The target is S-adenosylmethionine decarboxylase proenzyme from Bacteria, and the binder is a minibinder of 91 residues.

Target sequence: MPEHSPVGRHILLELSGCSAALLRSEEQLECLLVEGARAGGATVVSSHFHGFEPQGVSGVVVIAESHVTIHTWPEHGYAAVDVFTCGEHLVADCVGDEVVARLRADHVKRTVVNRAPAGSDVLPPVSQNVEGACYA

Starting binder sequence: GSRSRRVRRRMRSIRRRIERVLNAPPPPAGSGSPYANHGYGSRRERIIAISDLIAEAFALLQLADPEDREAVERLIAYADDALADVIAENQ

This is the structural model for those sequences.
């Protein structure tokens, strides 16, 4: 385990006012997330999407820089997107922006969380409120 | 309050289950299906399991009072780190 953990960037995106029909569709969400990741500059390796109770979709897009997850609650018009990268903070920001744009949410809450030290029980401090964070 | 105690209890449960996924042994050779052992053996199976736990944590975030949100957000980031570790195995 390295004495200094690599810098990572966790971006938590809570999106409201999304189309319920879109949020129910595994196929459309997979396409949207893969396209958003590529548009944000990530290299997509693989993806996995499935449904969960009571309804909604969960998905993981594996990217060369780490991953993007999505979980949806169509009954609330709500999606949670989680972008994590090691090393390339600008890619994470751009991927987040592209996914948000494609989901066409009415409102987005964006929270940036610092990476936890490897092997620690201590959770990292939370950094919030960076809007429009694509710097490319 | 009682909601905050329930949130913290669910956070601890989610964290323990993440740790079980991270520490699960590979499936026994004679078991047949990896799913029959209730353990998480393959990398793909563990990715799915942690993804589901992240979904549970986001569901908890939607229920949490404002003073609990930061703690749940940190749990999500922890699960995210765990997912990244599983993804990186044998890459």

Structures and outcomes here are all computed: "better" and "worse" describe predicted interfaces, not affinities measured in a laboratory.

Q: The first candidate carries Ala55Phe + Glu70Gln + Asp81Gly. In the starting design, binder Ala55 on helix 2 packs on target His71. On helix 3, Glu70 has no lasting contact, while Asp81 hydrogen-bonds to target His10 and forms a salt bridge with target Arg115. What do the three mutations do together?

A: The modelled interface deteriorates sharply, and the starting design stays the best. The model no longer places the binder reliably, so there are no new contacts to read. One plausible reason is size: phenylalanine is far bulkier than alanine where the helix lies against His71. The trio cannot be separated, though.

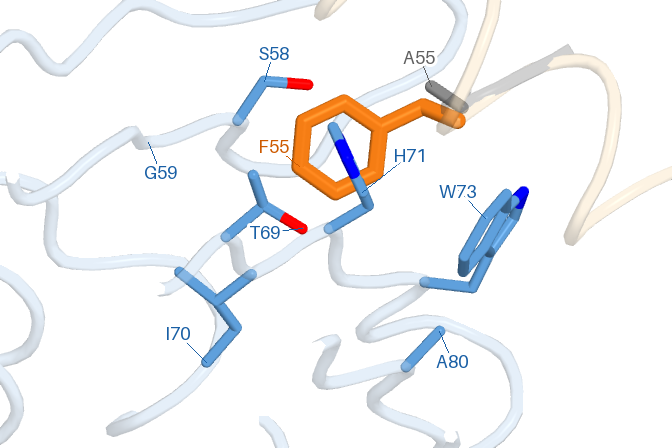
Binder mutation Ala55Phe laid onto the earlier design's pose, with the old side chain gray, the new one orange, and target Ser58, Gly59, Thr69, Ile70, His71, Trp73 and Ala80 blue. These views use one predicted model apiece and draw its polar contacts as dashes; the text counts only contacts that most of the models share.

Q: The next candidate returns to the starting design and makes Arg15Lys + Leu61Ile + Arg74Gln. Binder Arg15, on helix 1, only grazes target Leu123. Leu61, on helix 2, packs on target Glu14. Arg74, on helix 3, lightly touches target Pro124 and Pro125. Do these modest swaps matter?

A: The candidate is predicted to bind far worse, so none of them is kept. Again the model gives no dependable placement for the new side chains. The old contacts are too slight to explain so large a drop, and the cause stays open.

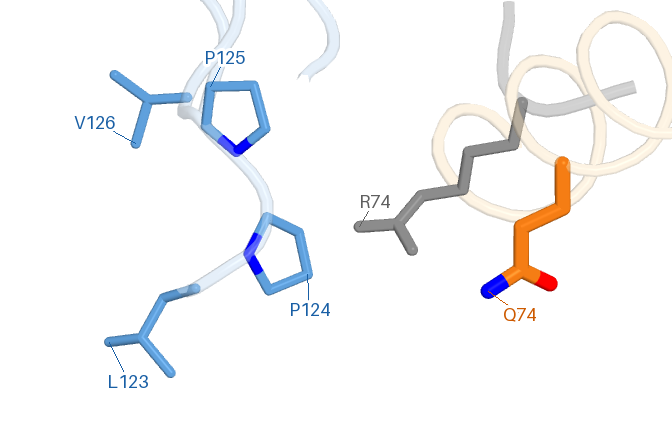
Binder mutation Arg74Gln beside target Leu123, Pro124, Pro125 and Val126.

Q: What if the starting design takes Ile54His + Leu75Val + Asp81His? Binder Ile54, on helix 2, sits lightly against target Thr69, His71 and Asp82. Leu75, on helix 3, has no steady target contact. Asp81 has the hydrogen bond to target His10 and the salt bridge with target Arg115.

A: Another large deterioration in the modelled interface; the starting design remains the best. No trustworthy contacts replace the old ones. Losing the negative charge that faces Arg115 may contribute, but the other two mutations are just as much under suspicion.

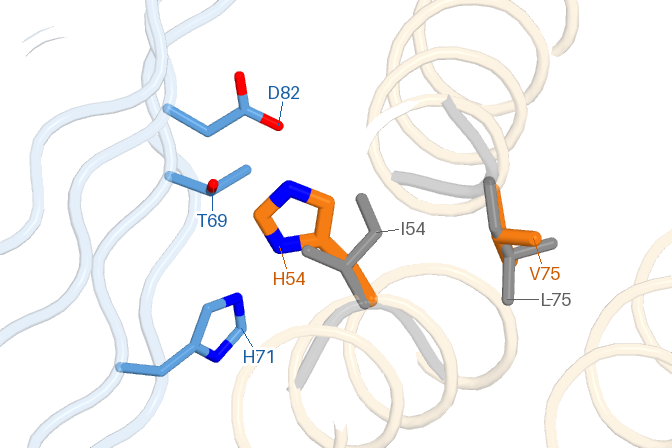
Binder mutations Ile54His and Leu75Val laid onto the earlier design's pose, near target Thr69, His71 and Asp82.

Q: Now Ala59Phe + Arg69Asn + Gln91Val, once more on the starting design. Binder Ala59, on helix 2, just brushes target Trp73. Arg69, on helix 3, forms a salt bridge with target Glu14, though it also lies near the like-charged target Lys109. Gln91, at the loose end of the chain, touches nothing steadily. How does the candidate fare?

A: It is predicted to bind far worse and is set aside. The binder's placement becomes uncertain, so no new contacts can be described. Neutral asparagine cannot keep the salt bridge with Glu14, which is a likely but unproven part of the loss.

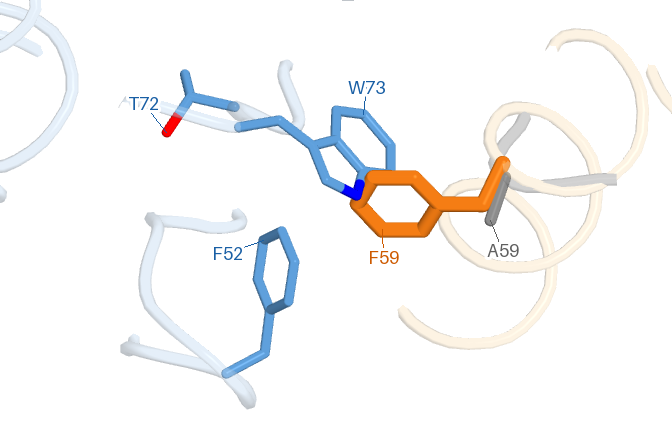
Binder mutation Ala59Phe laid onto the earlier design's pose, near target Phe52, Thr72 and Trp73.

Q: A single mutation comes next: Ile48Leu, on helix 2. The old isoleucine only skims target His50. Can a side chain of the same size and the same greasy character change much?

A: Yes: the modelled interface improves greatly, and Ile48Leu is carried forward. Leu48 now packs on target His48 and His50. Nearby, binder Ser51 gains hydrogen bonds to target Ser58 and His71, and Ile54 packs on His71, while Asp81 loses its hydrogen bond to target His10. Leucine's different branching probably lets it reach the two histidines better. Because nothing else is mutated, the gain belongs to this position.

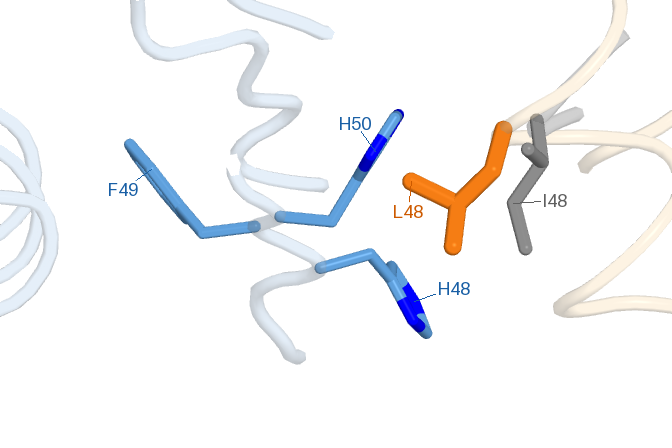
Binder mutation Ile48Leu beside target His48, Phe49 and His50.

Q: Phe58His is tried alone on the best design so far. Binder Phe58, on helix 2, packs on target Leu12, Ala80 and Asp82. What does histidine do in its place?

A: The candidate is predicted to bind far worse, so Phe58 stays. The model does not settle on a reliable arrangement for His58. Histidine is smaller and more polar than phenylalanine, and in this background it may fill the space against Leu12 and Ala80 less well.

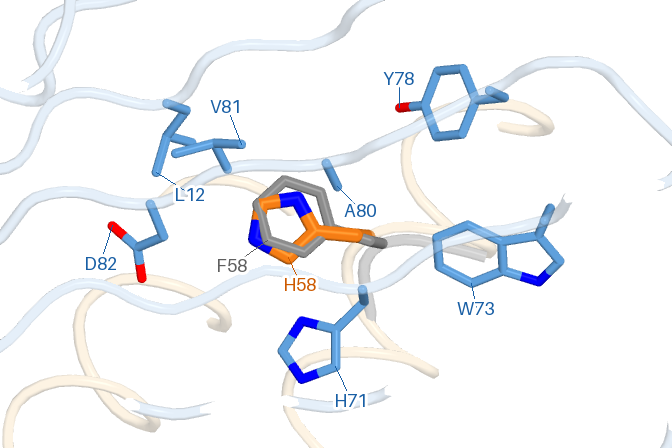
Binder mutation Phe58His laid onto the earlier design's pose, near target Leu12, His71, Trp73, Tyr78, Ala80, Val81 and Asp82.

Q: The next candidate combines Ser51Leu + Ala77Val + Ala84Asp. Binder Ser51, on helix 2, hydrogen-bonds to target Ser58 and His71, and its backbone also hydrogen-bonds to His71. On helix 3, Ala77 packs on target His10 and Ala84 packs on target Phe84. Is the serine worth giving up?

A: In this company, it appears so: the modelled interface improves, and all three mutations are carried forward. Leu51 packs on target Ser58, Gly59, Val60, Thr69 and His71, and keeps the backbone hydrogen bond. Val77 adds target Val113 and Arg115 to His10. Asp84 hydrogen-bonds to target Ser66 and His67 and packs on Ser66 and Phe84. Binder Ile47 loses its packing on Val60, and Ile87 its packing on His67. The larger hydrophobic surface of Leu51 may help, but the three effects cannot be separated.

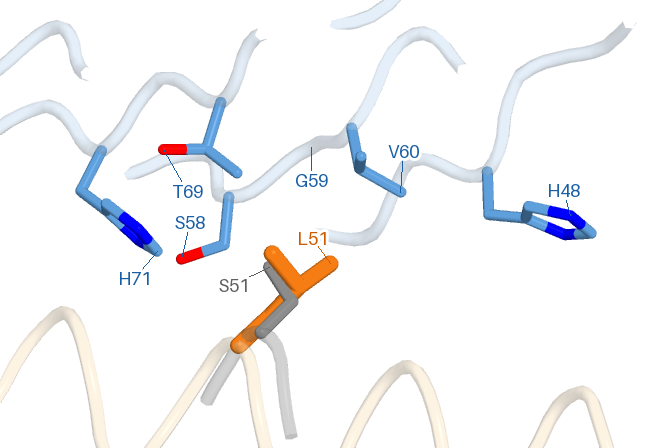
Binder mutation Ser51Leu beside target His48, Ser58, Gly59, Val60, Thr69 and His71.

Q: Three helix 3 mutations follow: Glu70Val + Glu73Thr + Val77Gln. Binder Glu70 packs on target Val126, Glu73 on target Leu12, and Val77 on target His10, Val113 and Arg115. Which way does the balance tip?

A: The candidate is predicted to bind worse, and the best design so far is unchanged. Val70 still packs on Val126, and Thr73 packs on Leu12 and Val126. Gln77 keeps His10 and Val113 but loses Arg115. Elsewhere, binder Leu83 loses Val60 and Asp84 loses its packing on Ser66. Polar glutamine may suit the side of Val113 less well than valine, though the mutations came as a set.

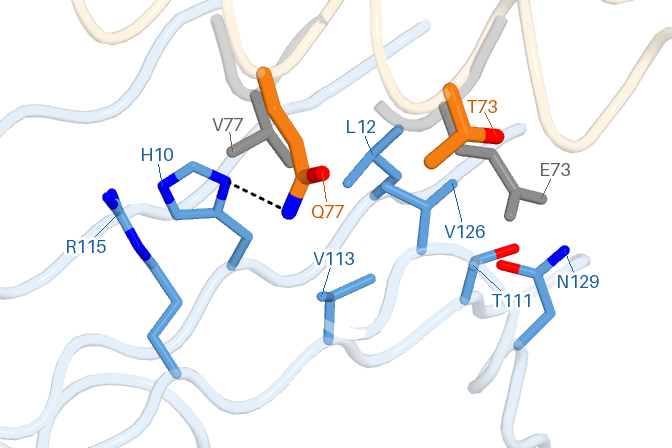
Binder mutations Val77Gln and Glu73Thr near target His10, Leu12, Thr111, Val113, Arg115, Val126 and Asn129.

Q: Consider Ile47Asn + Gln62Tyr + Asp80Lys. On helix 2, binder Ile47 packs on target His48 and Gln62 on target Tyr78. On helix 3, Asp80 packs on target His10, His67 and Phe84 and hydrogen-bonds to both histidines, but sits near target Asp82, which has the same charge. Does reversing the charge at position 80 help?

A: Not in this combination: the modelled interface deteriorates severely, and nothing is kept. The new side chains have no dependable positions. Loss of the hydrogen bonds from Asp80 may matter, but neither that nor the charge reversal can be isolated here.

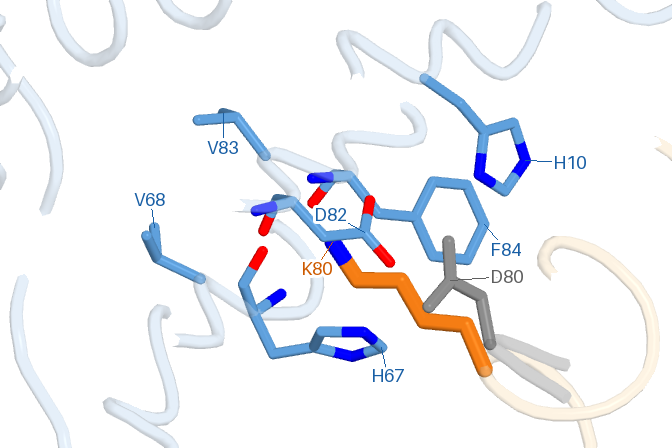
Binder mutation Asp80Lys laid onto the earlier design's pose, near target His10, His67, Val68, Asp82, Val83 and Phe84.

Q: Phe58His returns, now as Phe58His + Glu73Ile + Asp80Asn. Binder Phe58 packs on target Leu12, His71, Ala80 and Asp82, and Glu73 on Leu12. Asp80 has the same hydrogen bonds to His10 and His67, and the same closeness to Asp82, as before. Does histidine fare differently in this company?

A: The candidate is predicted to bind better than the best design so far, and all three mutations are carried forward. His58 packs on target Leu12, Trp73 and Ala80 and hydrogen-bonds to Asp82. Ile73 packs on Leu12 and Thr111. Asn80 packs on His10, His67, Asp82 and Phe84, with hydrogen bonds to His67 and Asp82. Leu51 loses its backbone hydrogen bond to His71, while Leu61 gains Leu12 and Ile87 regains His67. Neutral asparagine removes the like-charge clash with Asp82, a likely benefit, but credit belongs to the group.

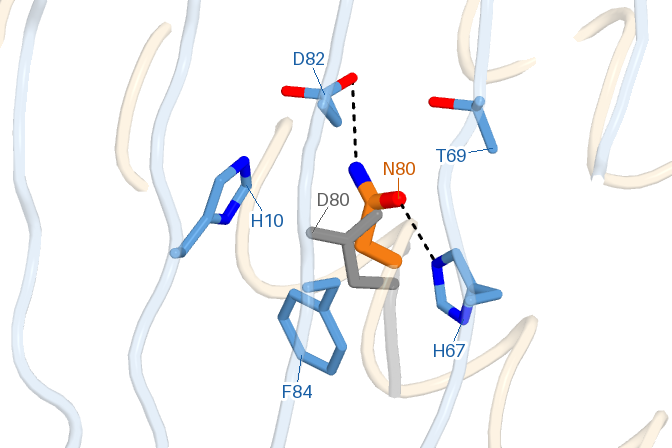
Binder mutation Asp80Asn beside target His10, His67, Thr69, Asp82 and Phe84.

Q: Ala88Lys stands alone, late in helix 3, where the alanine has no steady target contact. Does a long, charged side chain find a partner?

A: Hardly, and the modelled interface stays about level, so the mutation is not adopted. Lys88 only grazes target Cys86, and binder Asp84 loses its packing on Ser66. The position probably lies too far out for its charge to count for much.

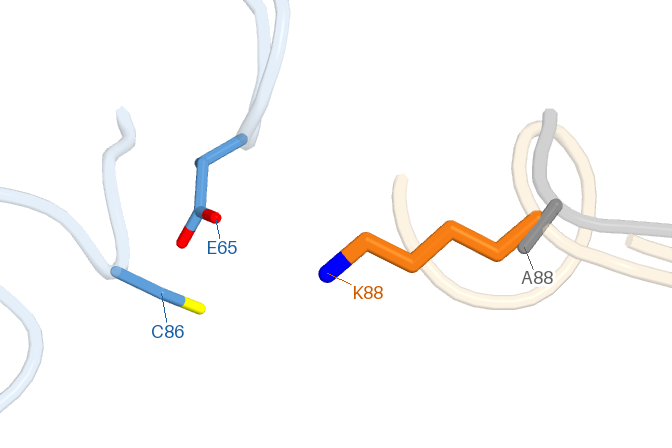
Binder mutation Ala88Lys near target Glu65 and Cys86.

Q: Next is Ile47Phe + Ile73Lys + Leu83Val. Binder Ile47 packs on target His48, Ile73 on target Leu12 and Thr111, and Leu83 on target Val60 and His67. Can these positions take such different side chains?

A: As a set, they leave the candidate predicted to bind worse, and it is dropped. Phe47 still packs on His48. Lys73 keeps both its contacts and adds a hydrogen bond to Thr111. Val83 keeps His67 but loses Val60, perhaps because valine is smaller than leucine. Elsewhere, Arg44 loses its hydrogen bond to His48, Gln62 its hydrogen bond to Glu14, and Leu61 its packing on Leu12.

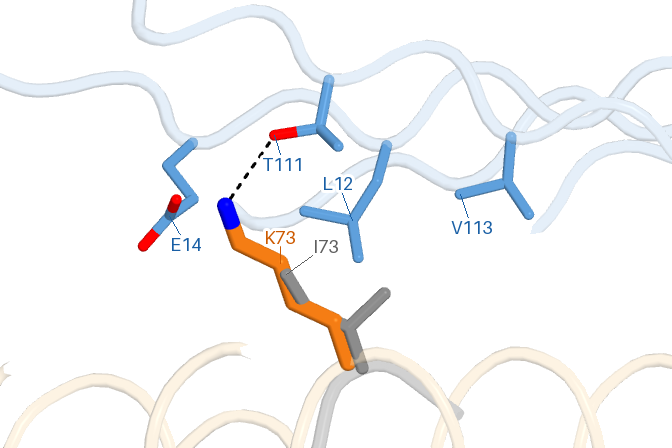
Binder mutation Ile73Lys near target Leu12, Glu14, Thr111 and Val113.

Q: What follows from Ser33Arg + Ala55Ser + Arg74Asp? Binder Ser33, in a loop, has no steady target contact. Ala55 packs on target His71 and Trp73, and Arg74 only brushes target Pro125.

A: Little changes: the candidate is predicted to bind about as well as the best design so far, which is retained. Arg33 and Asp74 make no steady contact. Ser55 keeps His71 but loses Trp73. Serine is nearly as small as alanine, which may be why it is tolerated.

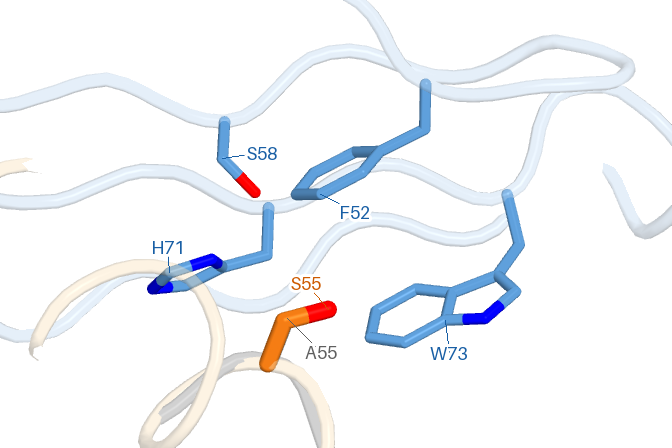
Binder mutation Ala55Ser near target Phe52, Ser58, His71 and Trp73.

Q: The next candidate has Leu51His + Ile54Thr + Asp81Ile. Binder Leu51 packs on target Gly59, Val60, Thr69 and His71, and Ile54 on His71. Asp81 now only skims target Phe84. Do two more polar residues on helix 2 and a greasier one on helix 3 pay off?

A: The modelled interface deteriorates, and the mutations are rejected. His51 keeps the old contacts, adds Ser58 and hydrogen-bonds to the backbone of Gly59. Ile81 packs on Phe84 and Arg115. Thr54, however, only grazes His71 and Asp82, plausibly because it is smaller and more polar than isoleucine. Binder Ile47 also loses His48, and Gln62 loses its hydrogen bonds to Glu14 and Tyr78.

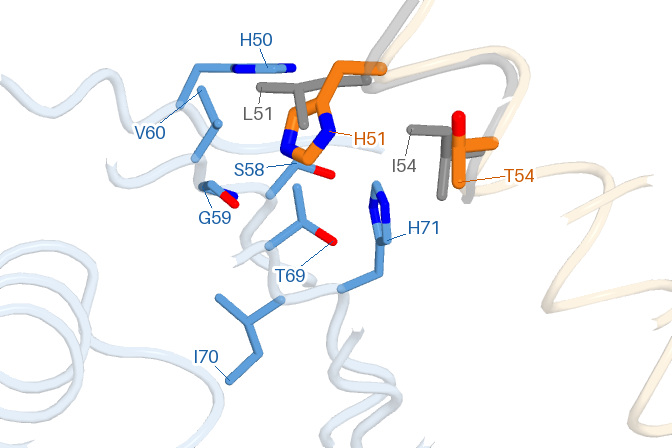
Binder mutations Leu51His and Ile54Thr near target His50, Ser58, Gly59, Val60, Thr69, Ile70 and His71.

Q: Arg74Asp is now tested by itself. The arginine, on helix 3, barely meets target Pro125. Does its charge matter?

A: Apparently not much: the prediction is about the same, and Arg74 stays. Asp74 has no steady target contact, although binder Arg69 gains a hydrogen bond to Thr111. A side chain with so little contact probably has little influence, whichever charge it carries.

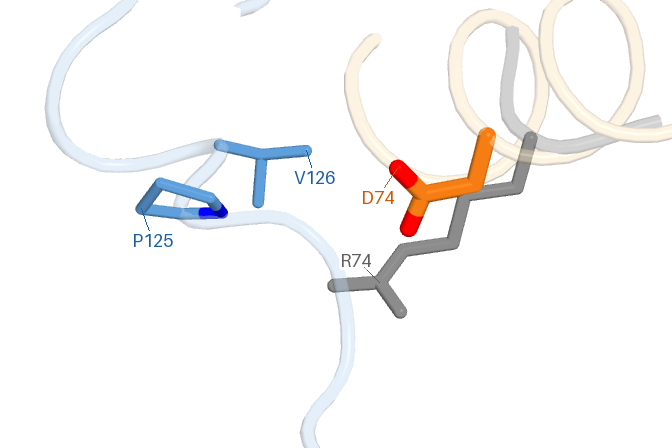
Binder mutation Arg74Asp near target Pro125 and Val126.

Q: Ile76Thr + Asn80Asp + Asp84Leu changes three helix 3 positions. Binder Ile76 packs on target Leu12. Asn80 packs on His10, His67, Asp82 and Phe84, with hydrogen bonds to His67 and Asp82. Asp84 packs on Ser66 and Phe84 and hydrogen-bonds to Ser66. What does the swap cost or gain?

A: The candidate is predicted to bind worse, so the best design so far stands. Thr76 still packs on Leu12. Asp80 packs on His67 and Asp82, with only a backbone hydrogen bond to His67, and Leu84 keeps Phe84 alone. His58 gains packing on Asp82, but Leu61 loses Leu12 and Gln62 loses its hydrogen bonds to Glu14 and Tyr78. The returning like charge between Asp80 and target Asp82 is a plausible contributor.

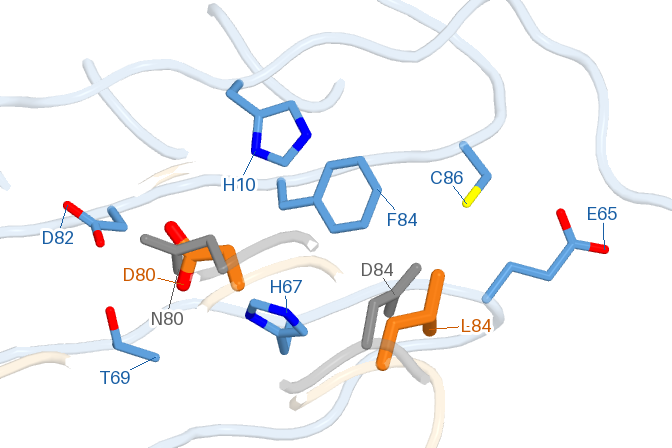
Binder mutations Asn80Asp and Asp84Leu near target His10, Glu65, His67, Thr69, Asp82, Phe84 and Cys86.

Q: Last comes Ala55Ser + Gln62Met + Arg74Asp. Binder Ala55 packs on target His71 and Trp73. Gln62 packs on Tyr78 and hydrogen-bonds to Glu14 and Tyr78. Arg74 brushes Pro125. Can methionine stand in for glutamine?

A: Within this trio it seems able to, since the modelled interface is about unchanged; the mutations are not adopted. Met62 packs on Trp73 and Tyr78 without the hydrogen bonds. Ser55 keeps only His71, and Asp74 touches nothing steadily. Methionine's extra hydrophobic contact may offset the lost hydrogen bonds.

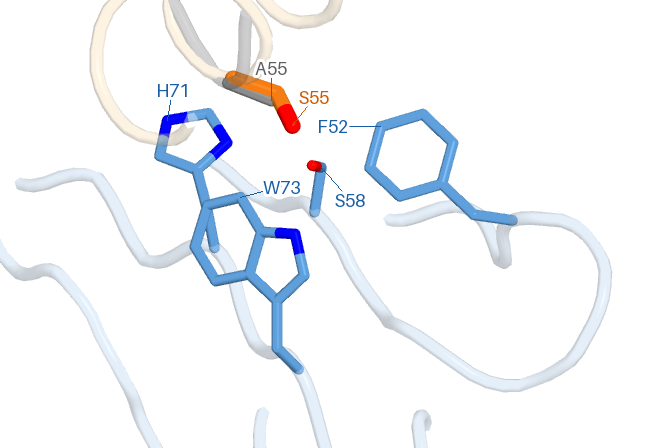
Binder mutation Ala55Ser, here tried with Gln62Met and Arg74Asp, near target Phe52, Ser58, His71 and Trp73.

The best design overall is the one that added Phe58His + Glu73Ile + Asp80Asn to Ile48Leu and Ser51Leu + Ala77Val + Ala84Asp. It is predicted to bind far better than the starting design.

Final binder sequence: GSRSRRVRRRMRSIRRRIERVLNAPPPPAGSGSPYANHGYGSRRERILAILDLIAEAHALLQLADPEDREAVIRLIVYANDALDDVIAENQ

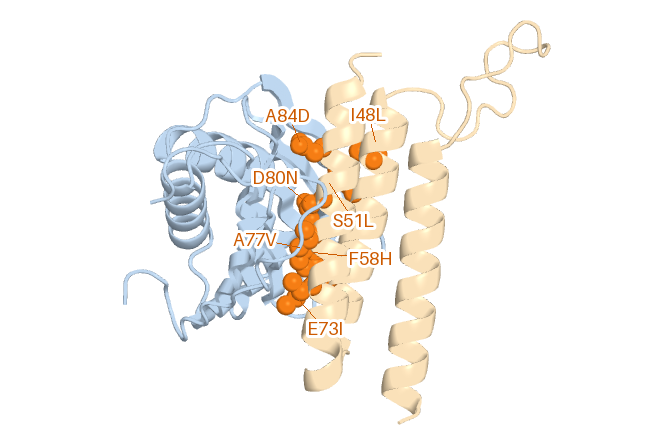
The whole final complex, with the target pale blue, the binder pale orange, and the side chains that differ from the start shown as orange spheres.

What does this target want from a binder? The predictions favor two helices that set hydrophobic side chains against its strands, with polar groups placed where they find partners. On helix 2, leucine at 48 has the clearest support, because it was tested alone. Leucine at 51 and isoleucine at 54 suit the surface around target Val60 and His71, though the evidence comes from grouped mutations. Position 55 favors a small residue: alanine and serine fare alike, while phenylalanine appears only in a failed group. Position 58 depends on its surroundings, since histidine hurts alone but belongs to the best design alongside Ile73 and Asn80. Position 62 accepts glutamine or, in one level combination, methionine.

On helix 3, the predictions favor arginine at 69, facing target Glu14, and hydrophobic residues at 73, 76 and 77, near Leu12, Thr111 and Val113. Asparagine at 80 can hydrogen-bond to His67 and Asp82 without adding a like charge, and aspartate at 84 can reach Ser66. Support for each of these is shared with other mutations. Positions 74 and 88 look permissive: a single change at either gains nothing.

The things to avoid are bulk at 55, a negative charge at 80 beside target Asp82, and the loss of hydrophobic contact at 54 or 77. All three are cautions drawn from combinations, not isolated effects.